# Mutating a minibinder against a spider DUF4817 protein

The target was a DUF4817 domain-containing protein from the spider superfamily Araneoidea, possibly a single domain of the full protein.

Target sequence: MWTPQQKAQCVSWFIETKSDTQVQRNFRTNFQRDPPSRPSIRAWHTSFMSTGSVLHKSGAGRPSTSPENVERIRP

Starting minibinder, 89 residues: EEEEEEEEEEEEEELLEEIERELKKAKKMAKEVARISGGPEAVRMMRGIVSLVTSLRNGGMPPKLIKKIVKTFLKAFIKRIKALLKKKQ

This is the structural model for those sequences.
Amino acid sequence: MWTPQQKAQCVSWFIETKSDTQVQRNFRTNFQRDPPSRPSIRAWHTSFMSTGSVLHKSGAGRPSTSPENVERIRP
Amino acid sequence: EEEEEEEEEEEEEELLEEIERELKKAKKMAKEVARISGGPEAVRMMRGIVSLVTSLRNGGMPPKLIKKIVKTFLKAFIKRIKALLKKKQ
Repeated sequence: MWTPQQKAQCVSWFIETKSDTQVQRNFRTNFQRDPPSRPSIRAWHTSFMSTGSVLHKSGAGRPSTSPENVERIRP
Repeated sequence: EEEEEEEEEEEEEELLEEIERELKKAKKMAKEVARISGGPEAVRMMRGIVSLVTSLRNGGMPPKLIKKIVKTFLKAFIKRIKALLKKKQ
């Protein structure tokens, strides 16, 4: 489980360095703990760029998908 | 020693005021971009940043660190809205 502070710091470092590996190094130095996975760091950055927040983890769906919940065939 | 503590409290208040000024500027830009682009992306992103700052303050993060993080996030926000404006041209 990751705190808002830890997530924010990771995203901030990712914006600055463009390197998920460097974020892991910074995290280890700063928090003295195992860092988040590289995919997690990238996902948090993507969430921030999409919604402006790293706090919520709502649904996995696409951000801008048209609803086709009664679609019987591919459009 | 107490003098130093009082100076640190004033410095922290100045940092928080700087953060609020930066957020105010970004909120203005977000509203203008939303008006021009017709989409919610800039306002949504700005709302997320404000919510994050609130969480960091409630969690007790030092104002110096909050300012650093906010500045980094706002730089990314500005690049994002500039890109949005170019695509709407």

The site joined two parts of the target. One was a helix bearing Q5, A8, Q9, V11, S12, I15 and E16. The other was a helical stretch from F48 to T51 and the loop after it, through G52 to L55. The binder faced both with its helices 2 and 3.

All structures and outcomes here came from computation, not from measurements of binding. Each variant was made from the running best and compared with it.

## M45Y, S51V and F73T

In the starting binder, helix 2 placed M45 against target F48, M49 and G52, while S51 grazed target L55. On helix 3, F73 lay among target A8, V11, S12, I15 and F48.

The variant with M45->Y, S51->V and F73->T underperformed badly in silico and could not be placed reliably on the target. Removing a ring that bridged both parts of the site was a plausible cause, though the three mutations were not separated.

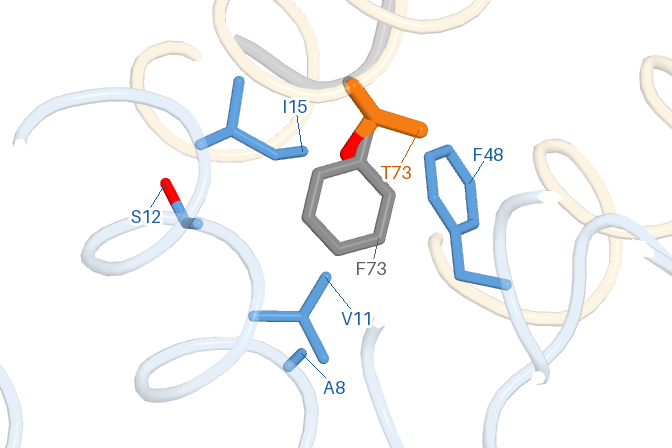
F73->T near target A8, V11, S12, I15 and F48, with the variant laid onto the earlier pose (old side chain gray, new one orange, target residues blue). The close-ups each come from a single predicted structure, whose polar contacts are dashed; the text counts only contacts that most of the models share.

## S51R

Binder S51, only just in reach of target L55, was given a long, positive side chain. By the score, S51->R was level with the running best. The arginine reached target H56, while binder M45 lost touch with target G52. Neither change was kept.

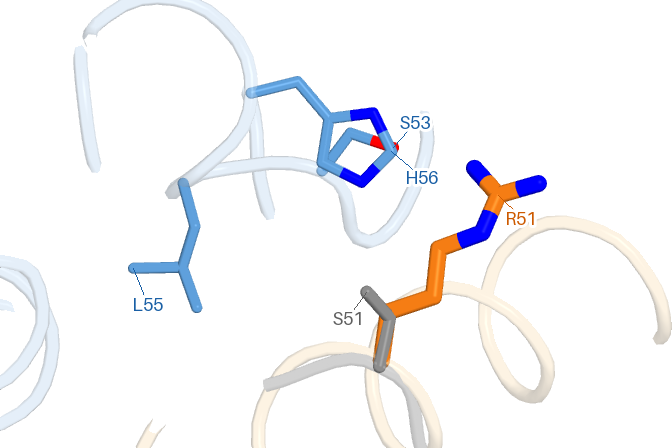
S51->R with target S53, L55 and H56.

## S51I

S51->I put a branched hydrophobic residue at the same spot beside target L55. It made no appreciable difference in silico. The isoleucine found no lasting partner, binder I69 gained target A8, and M45 again lost G52. Two such different replacements scoring alike suggested that position 51 was peripheral.

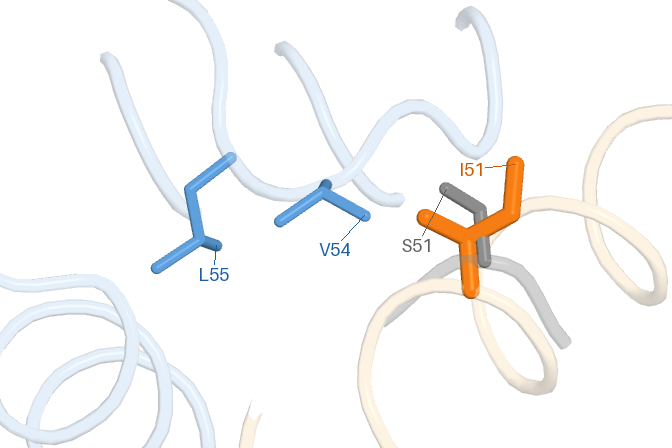
S51->I with target V54 and L55.

## G48H, M61L and T72Q

Binder G48 skimmed target G52 and S53, and the loop residue M61 rested on target Q5. Binder T72 lay against target S12, I15 and E16, hydrogen bonding to the last.

Together, G48->H, M61->L and T72->Q were far inferior by the score, and the predicted pose was unreliable. Histidine may have crowded the target loop where glycine had left room, but either companion could have contributed.

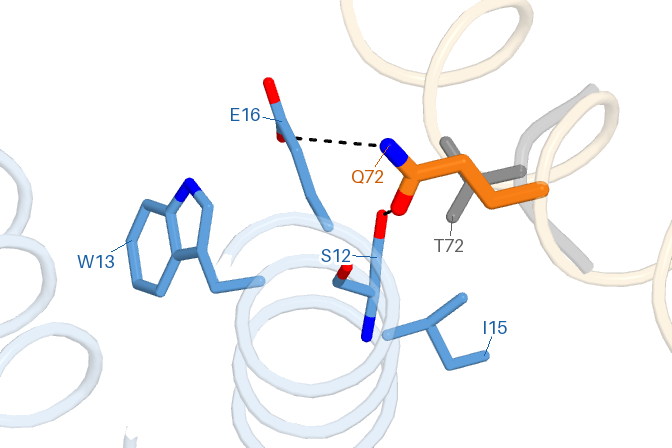
T72->Q with target S12, W13, I15 and E16.

## M45I

M45->I shortened and branched the binder side chain that covered target F48, M49 and G52. The variant tied with the starting design in silico and was not adopted. Isoleucine kept F48 and M49 but not G52, so covering the two hydrophobic side chains appeared sufficient.

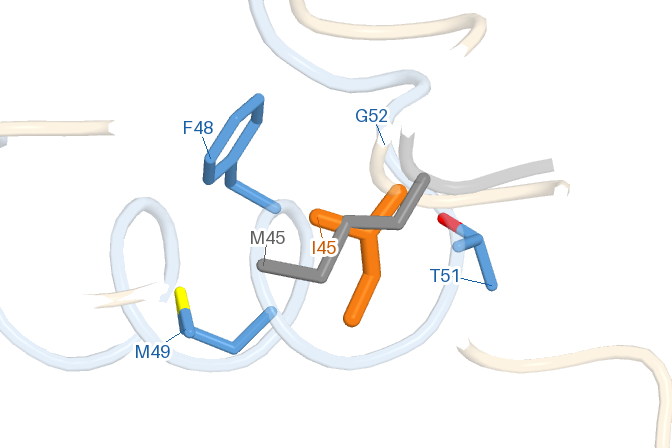
M45->I with target F48, M49, T51 and G52.

## E1S

The binder's first residue, E1, had no regular contact with the target. E1->S outperformed the starting design in silico and became the running best. Serine made no contact either, so the interface did not explain the gain.

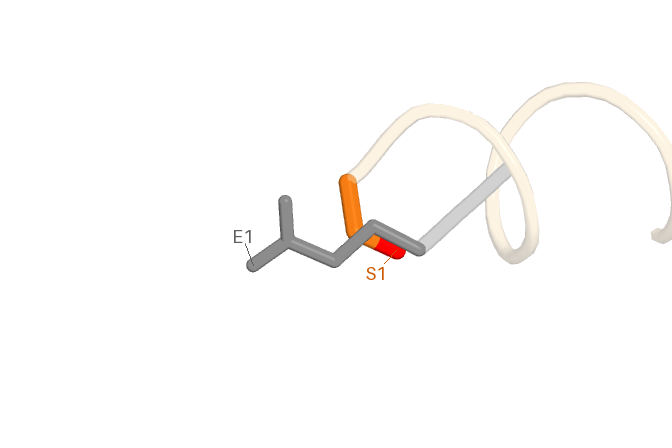
E1->S, with no target residue close enough to draw.

## S55W

S55, on binder helix 2, sat against target P4. The variant S55->W proved far inferior by the score. Tryptophan touched both P4 and L55 of the target, so the added contact was no guide to the outcome. Its large ring may have been hard to accommodate where the two proteins came close.

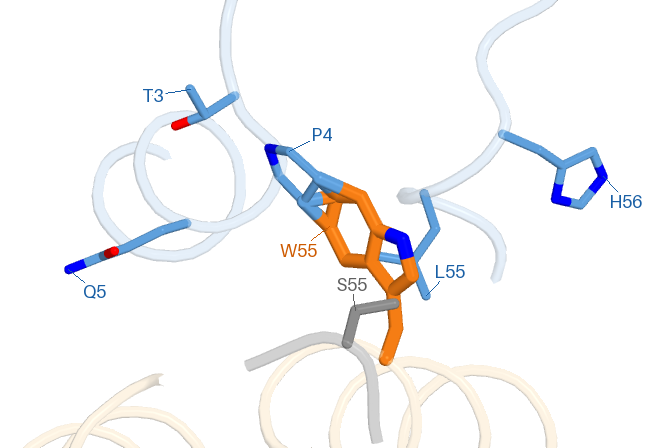
S55->W with target T3, P4, Q5, L55 and H56.

## M45Y

M45->Y was next made alone, replacing the binder methionine over target F48, M49 and G52. It underperformed the running best in silico. Tyrosine retained only M49, while binder R44 lost target T51 and binder S55 lost target P4. The rigid ring may have shifted helix 2.

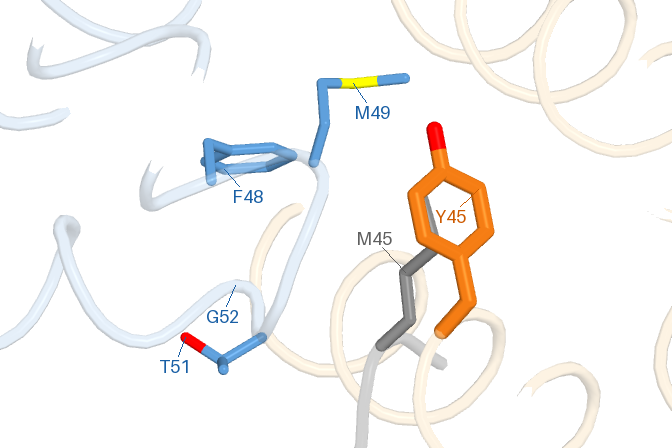
M45->Y with target F48, M49, T51 and G52.

## R44M

R44->M removed the charge from a binder helix 2 residue that leaned on target T51. The result was superior by the score, and M44 joined S1 in the running best. Methionine only brushed T51, binder A76 gained target M49, and binder M45 lost target G52. A small resettling of the helices might have helped, but the contacts offered no clear explanation.

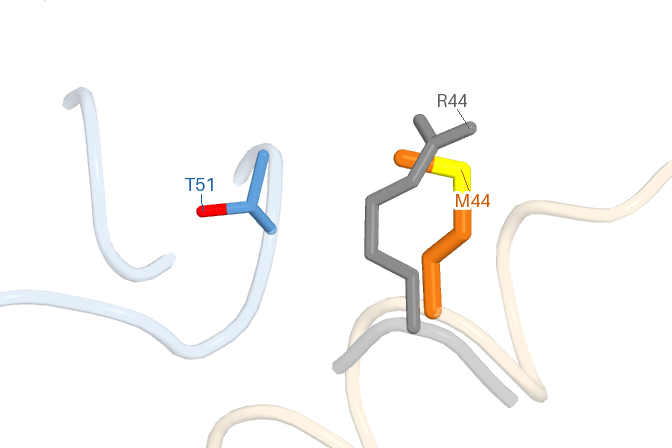
R44->M with target T51.

## M45F, S51R and T54A

Binder M45 now covered target F48 and M49, while S51 and T54 had no persistent partners. Combining M45->F, S51->R and T54->A gave a variant that underperformed by a wide margin in silico. Phenylalanine kept the same two partners, arginine grazed target H56, and alanine stayed out of contact. These small changes did not account for so large a drop.

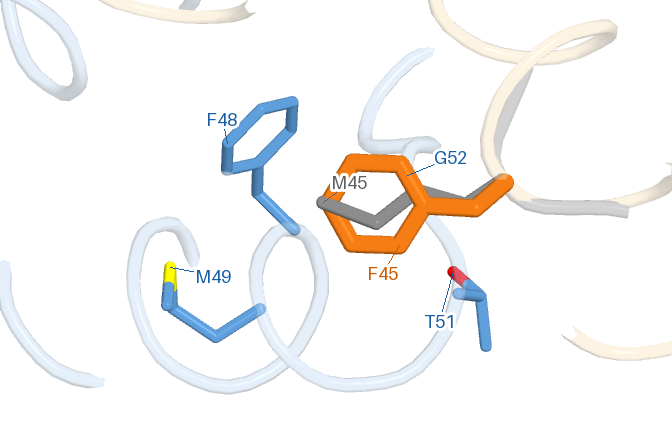
M45->F with target F48, M49, T51 and G52, the old binder laid onto the new pose.

## M45F

M45->F was then isolated, again at the binder position facing target F48 and M49. It was inferior by the score, though less so than the triple mutation. The ring kept both partners and added target G52, which binder I49 also gained. However, binder A76 lost target I15 and M49. In this background, fitting a ring on helix 2 seemingly cost helix 3 some of its packing.

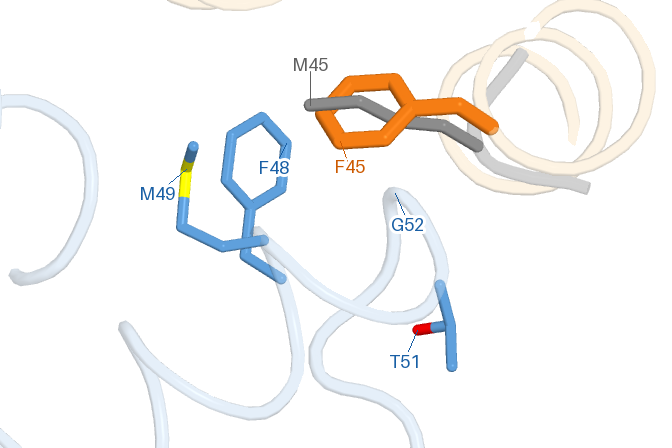
M45->F alone, with target F48, M49, T51 and G52.

## L52T

Binder L52 made hydrophobic contact with target A8 and V54 from helix 2. L52->T, which introduced a smaller, polar residue, outperformed the running best in silico and was carried forward.

Threonine hydrogen bonded to the backbone of target G52 and V54. Other contacts appeared too: binder I49 with target G52, S55 with target L55, and T72 with target E16. Loops often leave backbone polar groups exposed, and a short hydroxyl side chain can satisfy them as leucine cannot. That probably let helix 2 sit more snugly.

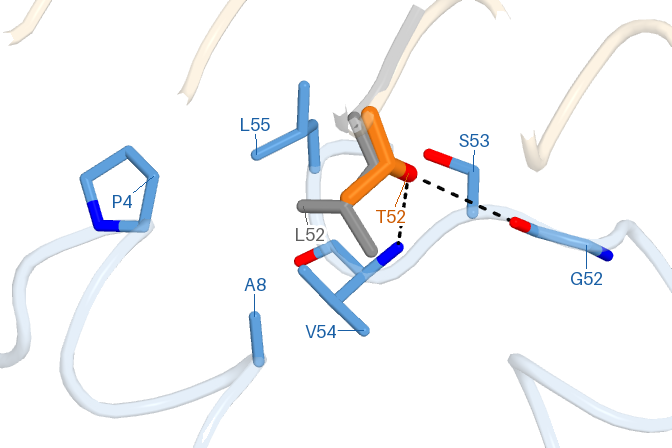
L52->T with target P4, A8, G52, S53, V54 and L55.

## S51R beside T52

S51->R was made again in the new background, where binder S51 lightly touched target L55. The score was essentially unmoved, and serine stayed. Arginine made the same faint contact, consistent with a position at the rim.

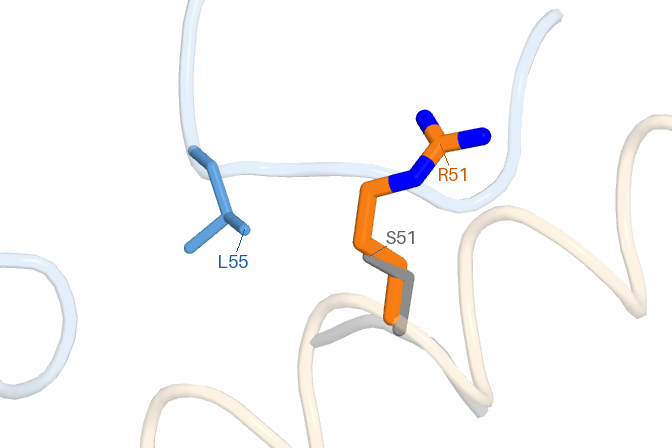
S51->R with target L55.

## I49V, L56F and K79Q

Binder I49 contacted target F48 and G52, with a hydrogen bond between its backbone and that of G52. Binder L56 covered target Q5 and A8, and K79 sat near the like-charged target K18.

With I49->V, L56->F and K79->Q, the design was markedly inferior by the score. Valine kept the old contacts, phenylalanine added target P4, and glutamine had no stable partner, while binder I69 lost target Q9. Removing the charge pairing did not save the variant. Extra bulk near P4, as with S55->W, was one possible but unisolated cause.

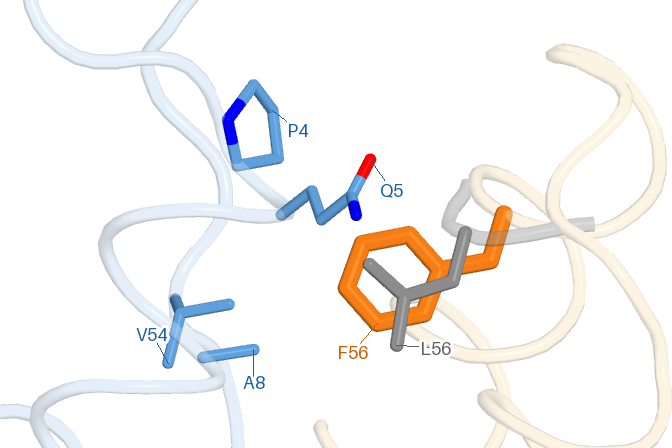
L56->F with target P4, Q5, A8 and V54.

## I49R, M61L and R80Y

These mutations altered binder I49, against target F48 and G52, M61, on target Q5, and R80, at the edge of target M49. The variant carrying I49->R, M61->L and R80->Y underperformed severely in silico and yielded no trustworthy pose. Burying a charge beside F48 would be costly. However, M61->L featured in both this variant and an earlier one without a dependable pose, so it also remained suspect.

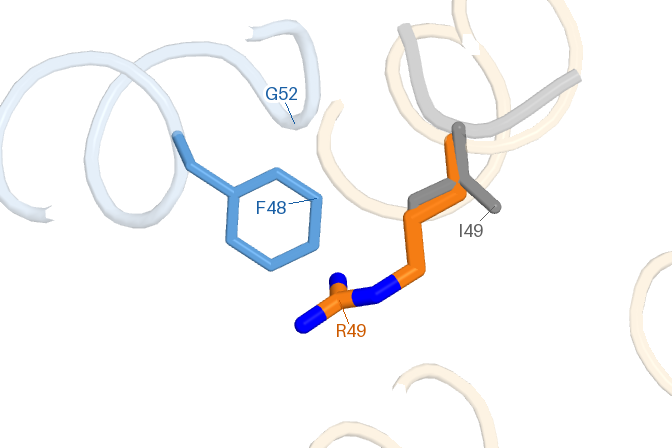
I49->R with target F48 and G52.

## M44R, K75R and R80K

Binder M44 made marginal contact with target T51, as did R80 with target M49, and K75 had no consistent partner. The set M44->R, K75->R and R80->K was superior by the score and became the running best, undoing the earlier mutation at position 44.

R44 settled back against T51, R75 just reached target E16, and K80 hydrogen bonded to the backbone of M49. Lysine suits the free carbonyls near a helix's end, and arginine suits a nearby glutamate. Both were plausible benefits, but no mutation could be credited individually.

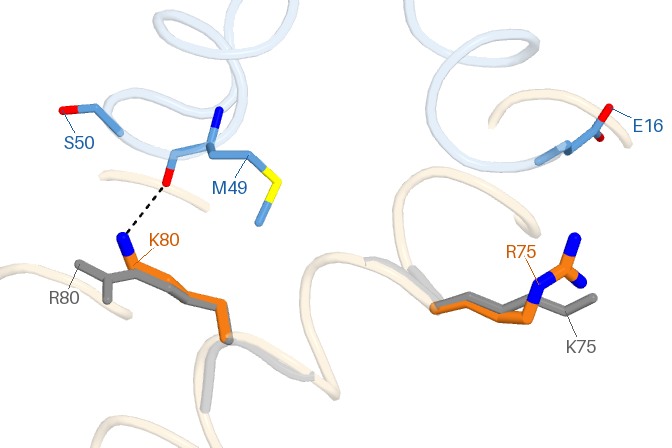
R80->K and K75->R with target E16, M49 and S50.

## M45F, V53A and T72V

Binder M45 lay on target F48 and M49, and V53 had no regular target contact. T72 touched target S12, I15 and E16 and hydrogen bonded to E16. In silico, M45->F, V53->A and T72->V performed on a par with the running best and were not retained.

Phenylalanine added target G52, alanine made no contact, and valine kept threonine's partners without the hydrogen bond. Binder T52 traded its bond to target G52 for one to S53. Binder I69 gained target A8, I49 lost target F48, and A76 moved from target I15 to F48. The cost of F45 therefore seemed to depend on context, and the bond to E16 was dispensable in this combination.

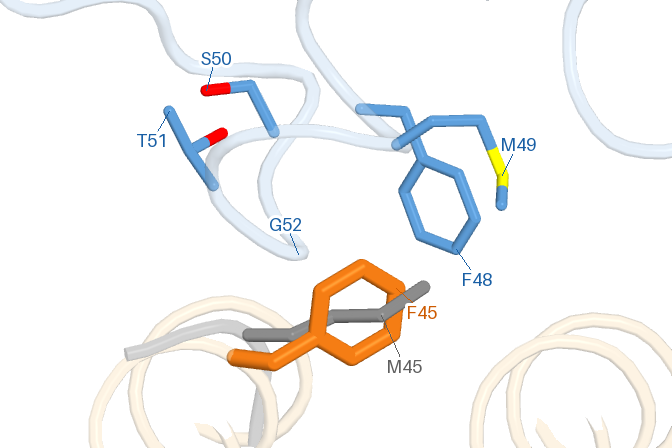
M45->F in this combination, with target F48, M49, S50, T51 and G52.

## The final design

The best design overall carried E1->S, L52->T, K75->R and R80->K, with position 44 back to arginine. It far outperformed the starting design in silico, and its interface was predicted with confidence.

Final sequence: SEEEEEEEEEEEEELLEEIERELKKAKKMAKEVARISGGPEAVRMMRGIVSTVTSLRNGGMPPKLIKKIVKTFLRAFIKKIKALLKKKQ

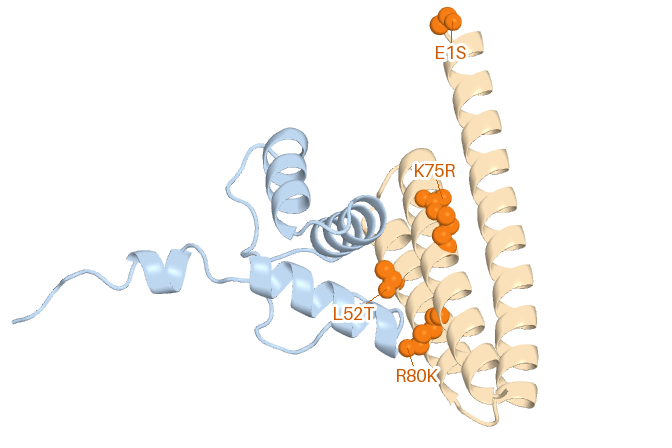
The final complex, with the target pale blue, the binder pale orange and side chains that differ from the start as orange spheres.

## What the predictions favor for this target

The predictions favored a hydrophobic center. Binder F73 spanned target A8, V11, S12, I15 and F48, flanked by I69, T72 and a small A76. I49 covered target F48, and L56 and M61 covered Q5. These roles rested mainly on modelled contacts, since none of these residues was mutated alone. At binder position 45, methionine or isoleucine suited target F48 and M49.

Exposed target backbone called for polar partners. The clearest case was a small hydroxyl residue at binder position 52, bonding to target G52 and V54. K80 bonding to target M49 and R75 near target E16 were favored as part of a group. Position 51 tolerated varied side chains, and position 44 showed no settled preference.

The predictions argued against tryptophan at binder position 55 and, in most backgrounds, an aromatic ring at 45. More tentatively, they discouraged bulk at 48 or 56, a charge at 49, and replacing M61 or F73. A side chain that gained contacts was not necessarily favored, especially when its neighbors lost theirs.